A lysine on a strand of 40S ribosomal protein S12 from Entamoeba sits in the middle of the site considered here, offering a binder both its charged side chain and its backbone. Around it lie an acidic loop and several helices. The binder is a nanobody, numbered sequentially along its chain rather than by an antibody scheme. All structures and outcomes here are computed, and none has been checked by experiment.

Target sequence: MAEETQVQQEIQELPQELKDIKAVLYQARAQNILTKGIRQCLKVIEAKKALFCFIAEDCDNDKYTGLLTAICKEQGIKIVKVPEKIQLGEWTNQCKIRDGVAVNIAKCSCAVIGNNIKFTDELKRLKAKVDG

Starting nanobody: EVQLLESGGGEVQPGGSLRLSCAASGFTFSYYELSWYRQAPGKQREWVSTISSSGYQKYAESVKGRFTISRDNAKNTLYLQMSSLRAEDTAVYYCAKPKSYYVSYDDEENMYWGQGTLVTVKP

Here is the predicted structure of the unmutated complex.
């Protein structure tokens, strides 16, 4: 009847860059320094507490993503793309499985990780790619 | 090695249609968003359309309603269906793939480019 809503993508299909992005987002969530949503992300960026901003490729709110991009550019905060809002939502949200009832993964158009995140191998690789 | 090979350009009358193709190799095609750009003589290269890895389509205002971007992940091919062509659509059209998932503030610096295919809309 109901199915689990948290579906992990098959790891063999993900490029290393996406694996690192997933890991960094998980680490930020675990450290309680992950911020989601355009308005809250702007607040963290304006407060100069952001390391990276993550934006879904299929975000259709061009005015807000344009503003977010402009502020990130001004502040030197790098932007990382994630293919889909549902994928970014999965990687940034806690999903629940309730007594056989599927719980839909909330979509996420953008997320920010704090600049006080623990420096892991995944973050090191991602930062090297971003700084380039 | 990333390779992008555009085809399908040619001469067409105003109001006509063309379908451009971009054959891609050297990367896992289905993982990346892909784009079309164009460059008219004497002008800067400009963005035309982008299709996400999941198929979400975005268009420049100048081409909305006339152009349709699509992809065939089984054939590793990106398409641009152009209709209601106008003289201002005359340009070399380029297929583009981002180098990574990060966004550079200069998109040309962040892309692999094909060699382009010429579209000429006759007067």
């Amino acid at each position: 009847m109901a199915e689990e809503t948290q579906v992990q993508q098959e790891i063999q299909e993900l490029p290393q860059e996406l694996k690192d992005i997933k890991a960094v987002l998980y680490q930020a969530r675990a450290q309680n320094i992950l911020t989601k949503g355009i308005r809250q992300c702007l607040k963290v960026i304006e407060a100069k507490k952001a390391l990276f901003c993550f934006i879904a490729e299929d975000c259709d709110n061009d005015k807000y993503t344009g503003l977010l991009t402009a502020i990130c550019k001004e502040q030197g905060i790098k932007i990382v793309k994630v293919p889909e809002k549902i994928q970014l939502g999965e990687w940034t949200n806690q999903c629940k499985i309730r007594d056989g009832v599927a719980v839909n993964i909330a979509k996420c158009s953008c997320a920010v990780i704090g600049n006080n995140i623990k420096f892991t191998d995944e973050l090191k690789r991602l930062k090297a790619k971003v700084d380039g | 090695e990333v390779q992008l090979l555009e085809s399908g350009g040619g001469e067409v009358q105003p109001g006509g249609s063309l379908r451009l193709s971009c054959a891609a190799s050297g990367f896992t095609f289905s993982y990346y968003e892909l784009s079309w750009y164009r460059q008219a003589p004497g002008k800067q290269r400009e963005w035309v359309s982008t299709i996400s890895s999941s198929g979400y389509q975005k268009y420049a205002e100048s081409v909305k309603g006339r152009f349709t971007i699509s992809r065939d992940n089984a054939k590793n091919t990106l398409y641009l269906q152009m209709s209601s062509l106008r003289a201002e659509d005359t340009a070399v059209y380029y297929c583009a793939k981002p180098k990574s998932y990060y966004v550079s503030y200069d998109d040309e610096e962040n892309m692999y480019w094909g060699q382009g295919t010429l579209v000429t809309v006759k007067p």

Each design mutates the template, the best nanobody so far, which at first is the starting sequence.

Problem: Is it true that Y56N would leave binding to the target unaffected?

Solution: No, binding is predicted to drop. Tyr56, in CDR2, lies against Asp58 and Asp60 of the target's acidic loop. With asparagine there, the nanobody cannot be placed reliably, which suggests that a small amide is a poor substitute for the broad ring. The template keeps Tyr56.

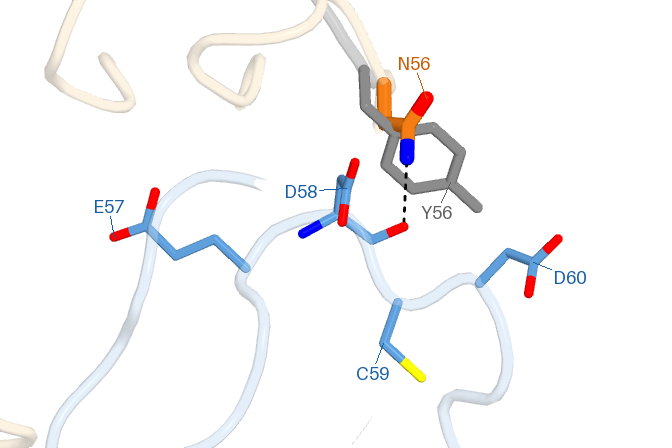
Y56N is shown with the old side chain in gray, the new one in orange, and target residues Glu57, Asp58, Cys59 and Asp60 in blue. Throughout, dashed lines are the polar contacts of just the one model drawn; a bond that most other predictions lack is treated as absent in the text.

Problem: Does Y105N leave binding increased, decreased or unchanged?

Solution: Decreased, by prediction. Tyr105, in CDR3, rests on target Lys73 and hydrogen bonds to the backbone of target Ile77. The variant has no dependable docking geometry. Asparagine can also form hydrogen bonds, but is probably too short to do both jobs, so the tyrosine stays.

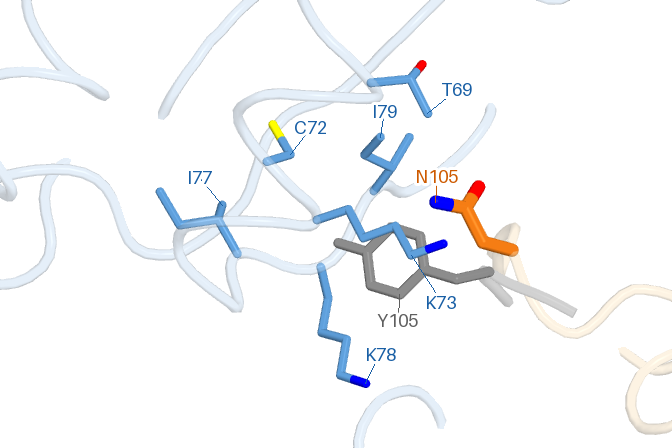
Y105N is overlaid on the template's pose, near target Lys73, Ile77 and Ile79.

Problem: Is Y101H tolerated without loss of affinity?

Solution: Yes, predicted affinity is about the same. Tyr101, in CDR3, touches target Pro15, Glu17 and Leu18 and pairs its backbone with that of target Lys81, the central lysine. Histidine keeps the pairing and the Glu17 contact but gives up the others, and binder Tyr31 loses its hydrogen bond to the backbone of target Glu13. A smaller ring seems adequate here, but with no gain the mutation is not carried forward.

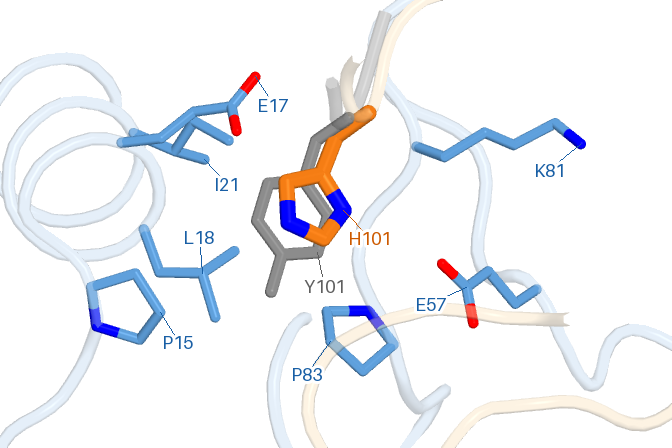
Y101H appears among target Pro15, Glu17, Leu18 and Lys81.

Problem: Does E33M damage binding to the target?

Solution: It does; modelled binding suffers. Glu33, in CDR1, sits against the like-charged target Glu57 but also forms a salt bridge with target Lys81. Methionine removes the repulsion and the attraction together, and no convincing complex emerges. The salt bridge appears to be worth more than the repulsion costs, and Glu33 remains.

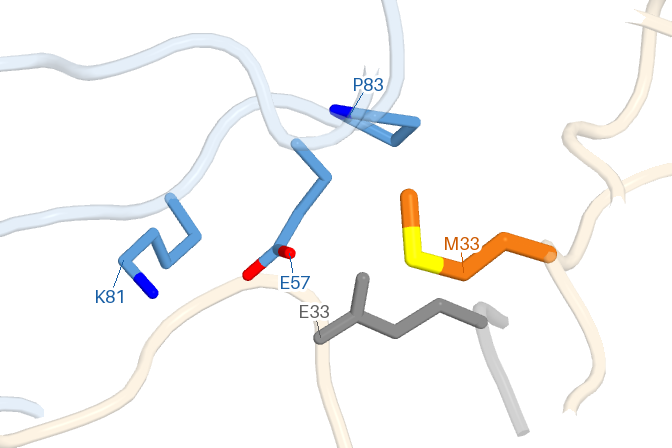
E33M is drawn beside target Glu57, Lys81 and Pro83.

Problem: What's the binding verdict on S100R?

Solution: Unfavorable: weaker binding is expected. Ser100, in CDR3, only grazes target Glu17. An arginine might seem a natural partner for that acid, yet the variant's placement becomes uncertain. The contacts do not show why, though the long side chain may crowd the loop. The template is unchanged.

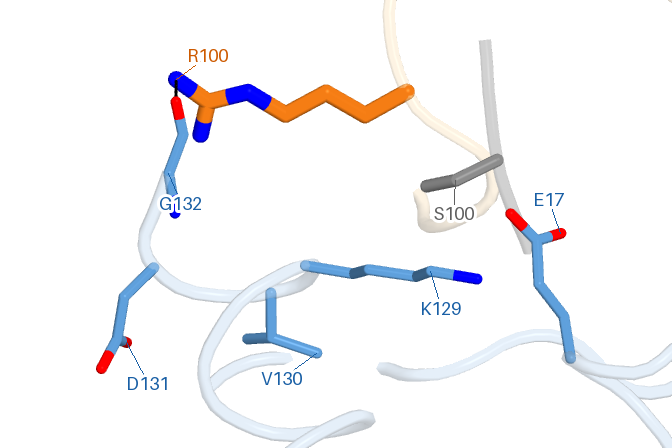
S100R is shown with target Glu17, Lys129, Val130 and Asp131.

Problem: Would the S54D variant outcompete the template for the target?

Solution: No, the prediction is that it would lose. Ser54, in CDR2, lies against target Glu84, and the aspartate design finds no settled position. A likely reason is that it brings negative charge close to both Glu84 and Asp58 of the target. The neutral serine is retained.

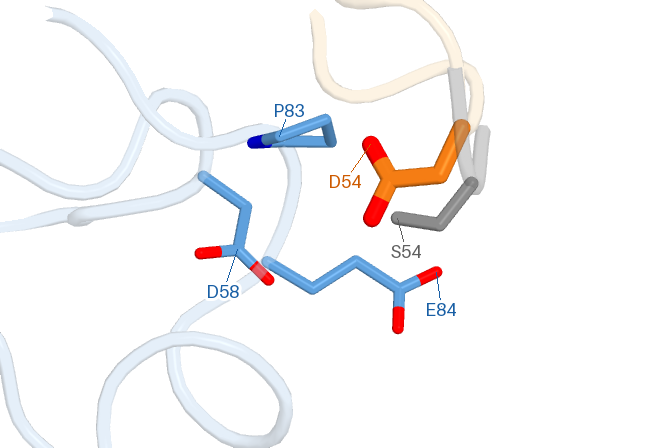
S54D appears next to target Asp58, Pro83 and Glu84.

Problem: Is it true that E33Y would make no difference to binding?

Solution: No, computed binding falls. Tyrosine cannot reproduce the salt bridge from binder Glu33 to target Lys81, and the modelled complex is again unreliable. Methionine and tyrosine differ in shape but both lack the charge, which points to that loss as the shared cause. Glu33 stays.

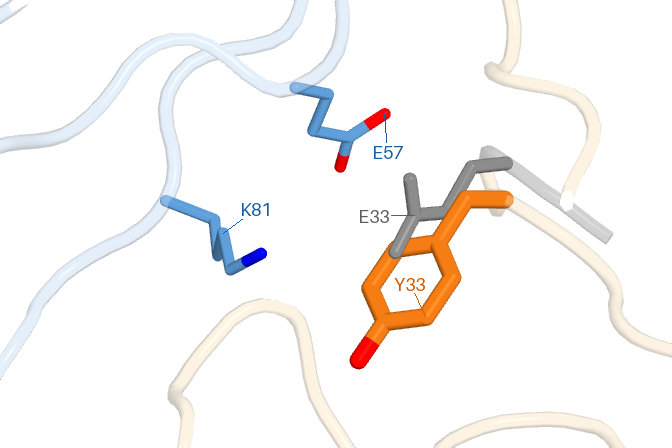
E33Y is drawn with target Glu57 and Lys81.

Problem: How should the effect of Y102F on binding be classified: increased, decreased or unchanged?

Solution: Increased, and by a large predicted margin. Tyr102, in CDR3, lies on target Lys129 and Val130. Phenylalanine instead settles among target Phe52, Lys78, Val80, Leu126 and Val130, a largely hydrophobic pocket. Burying a hydroxyl without a partner is costly, so removing it plausibly lets the ring enter.

Elsewhere, binder Tyr31, Tyr32 and Ser53 gain contacts with target Gln12, Pro15 and Pro83, respectively, while binder Tyr31 and Lys58 lose hydrogen bonds to the target backbone. This design becomes the template.

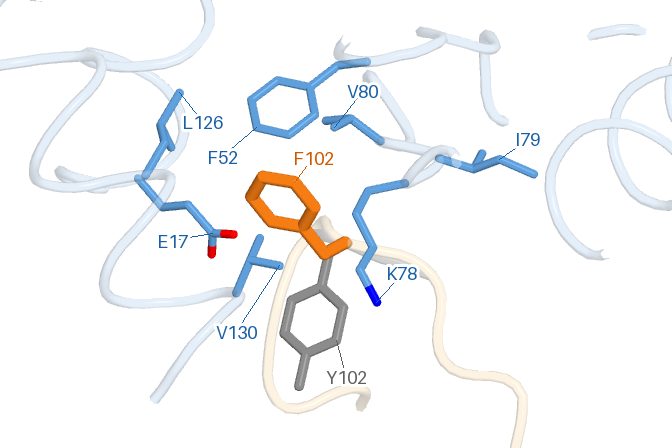
Y102F is shown among target Phe52, Lys78, Val80, Leu126 and Val130.

Problem: Can the template take Y31I without losing affinity?

Solution: No, much of the predicted affinity is lost. Tyr31, in CDR1, spans target Gln12, Leu14 and Pro15, whereas isoleucine reaches only Pro15. Binder Tyr32, Ser53 and Ser54 also lose contacts, although binder Phe102 picks up target Lys129. The ring may help seat CDR1 and CDR2 together, and it is kept.

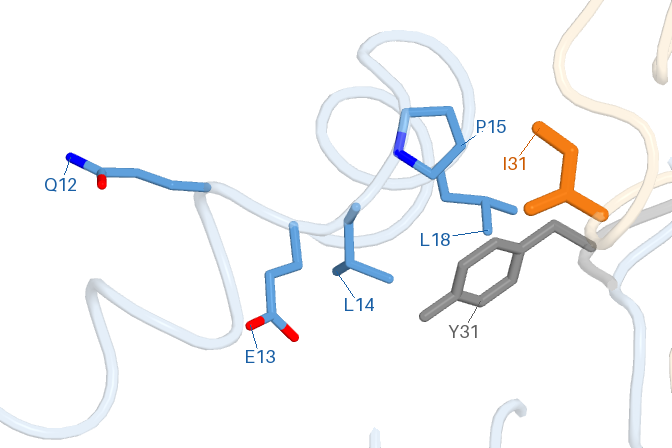
Y31I appears alongside target Gln12, Leu14, Pro15 and Leu18.

Problem: Is F102H harmful to binding?

Solution: It is; computed binding suffers badly. Where binder Phe102 fills the hydrophobic pocket, histidine merely brushes target Ile79 and Val130. Binder Tyr31 and Tyr32 lose packing too, though binder Lys58 regains its hydrogen bond to the backbone of target Cys59. Taken with the tyrosine result, this suggests that the pocket prefers a ring with no polar atoms. Phe102 remains.

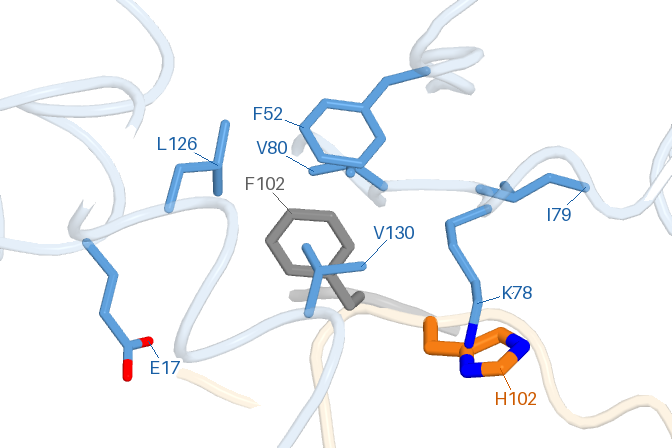
F102H is drawn with target Phe52, Ile79, Val80, Leu126 and Val130.

Problem: What is the verdict on V103K?

Solution: Unfavorable: predicted binding is far weaker. Val103, in CDR3, pairs its backbone with target Ile79 and nestles against the target's Ile79 and Lys81. The lysine design yields no trustworthy arrangement. It puts a long, positive side chain beside Lys81 in place of a compact one suited to strands, and either change could be responsible. Valine stays.

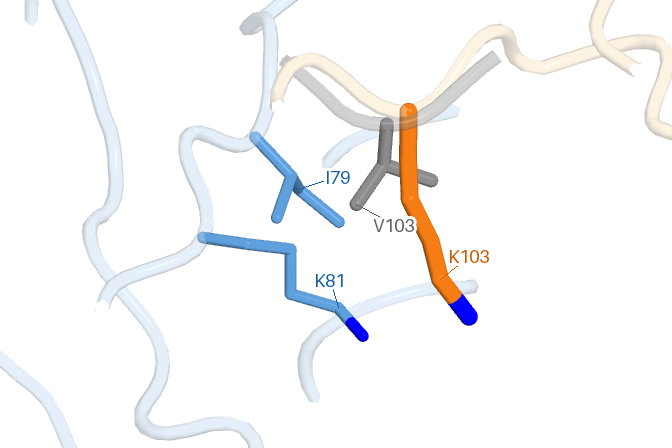
V103K is shown beside target Ile79 and Lys81.

Problem: Would the V103Y variant beat the template in a contest for the target?

Solution: No, it is expected to lose by a wide margin. Tyrosine keeps the backbone bond to target Ile79 and the contact with target Lys81, but no longer packs against Ile79. Binder Tyr105 recovers its hydrogen bond to the backbone of target Ile77, while binder Tyr31 and Tyr32 lose packing. The bulkier ring may shift the nanobody at CDR1's expense, and it is not adopted.

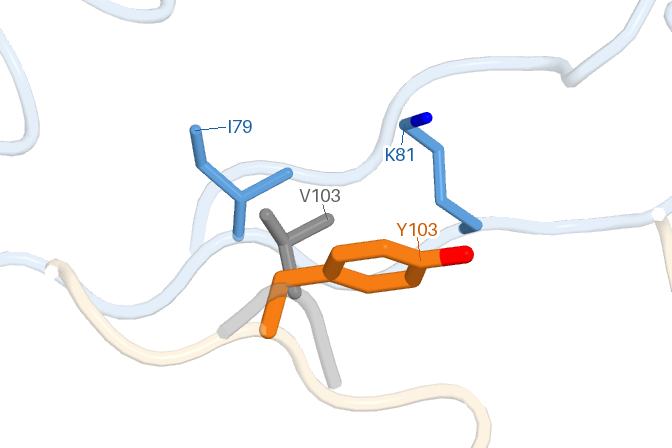
V103Y appears with target Ile79 and Lys81.

Problem: Is it true that binding would be indifferent to V103W?

Solution: No, modelled binding drops sharply. Tryptophan preserves valine's contacts with target Ile79 and Lys81, and binder Tyr31 and Phe102 even gain interactions. However, binder Tyr32 leaves target Pro15, binder Ser53 leaves target Pro83, and binder Ser54 loses its hydrogen bond to target Asp58. Every replacement tried here is larger than valine, so size is a plausible common problem. The template keeps Val103.

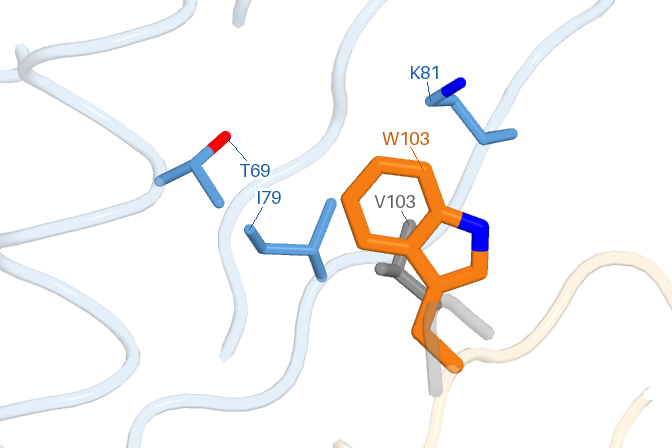
V103W is drawn near target Thr69, Ile79 and Lys81.

Problem: With Y101E, is binding increased, decreased or unchanged?

Solution: Greatly decreased, according to the prediction. In this template, binder Tyr101 lies against target Glu17, Leu18, Ile21 and Pro83, with backbone hydrogen bonds to the target's Glu17 and Lys81. Glutamate leaves the binding mode unresolved. Since histidine is tolerated in the earlier template, the likely trouble is the missing ring, a negative charge beside Glu17, or both. Tyr101 is retained.

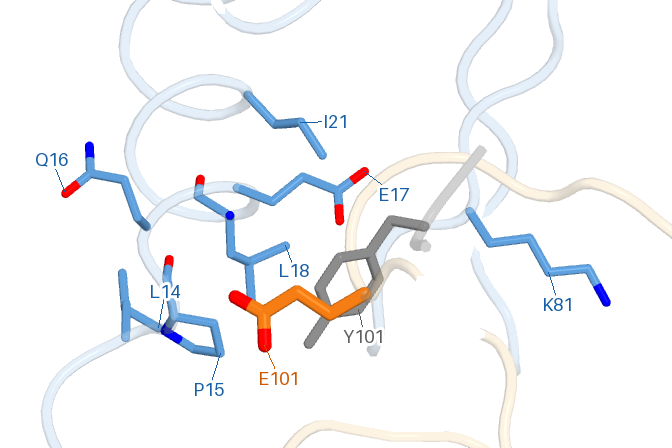
Y101E is overlaid on the template's pose, among target Glu17, Leu18, Ile21 and Lys81.

Problem: Is S30R accepted with no cost in affinity?

Solution: Yes, and predicted affinity even improves. Ser30, in CDR1, hydrogen bonds to target Gln12, which arginine only skims, so the contacts do not explain the gain. Longer-range attraction to this acidic region of the target is one possibility. The mutation is carried forward.

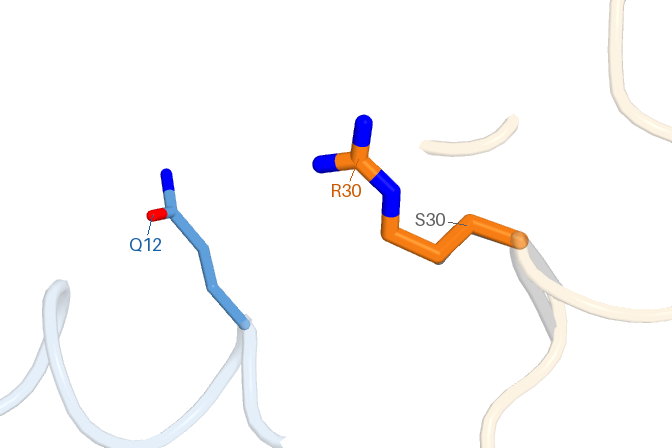
S30R is shown next to target Gln12.

The best design overall is S30R+Y102F, which has a confidently modelled interface and is predicted to bind far better than the starting nanobody.

Final sequence: EVQLLESGGGEVQPGGSLRLSCAASGFTFRYYELSWYRQAPGKQREWVSTISSSGYQKYAESVKGRFTISRDNAKNTLYLQMSSLRAEDTAVYYCAKPKSYFVSYDDEENMYWGQGTLVTVKP

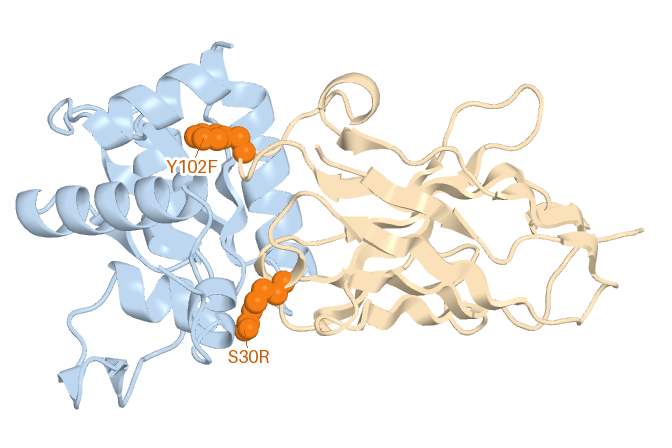
The whole final complex shows the target in pale blue and the binder in pale orange, with the side chains of S30R+Y102F as orange spheres.

For this target, the predictions favor a CDR3 that pairs its backbone with the target strand at Ile79 and Lys81. On the binder, that loop does best with a ring at position 101 (tyrosine, or histidine in the starting background), a nonpolar phenylalanine at 102 for the hydrophobic pocket, a compact valine at 103 and a tyrosine at 105 against the target helix. In CDR1 they favor the broad ring of Tyr31, the negative charge of Glu33 facing target Lys81, and arginine over serine at 30. In CDR2, a neutral Ser54 and an aromatic Tyr56 suit the target's acidic loops.

The same predictions argue against polar rings at binder position 102, larger side chains at 103, acids at 54 or 101, arginine at 100, removing the charge at 33, and trading the tyrosines at 31, 56 or 105 for smaller, nonaromatic residues.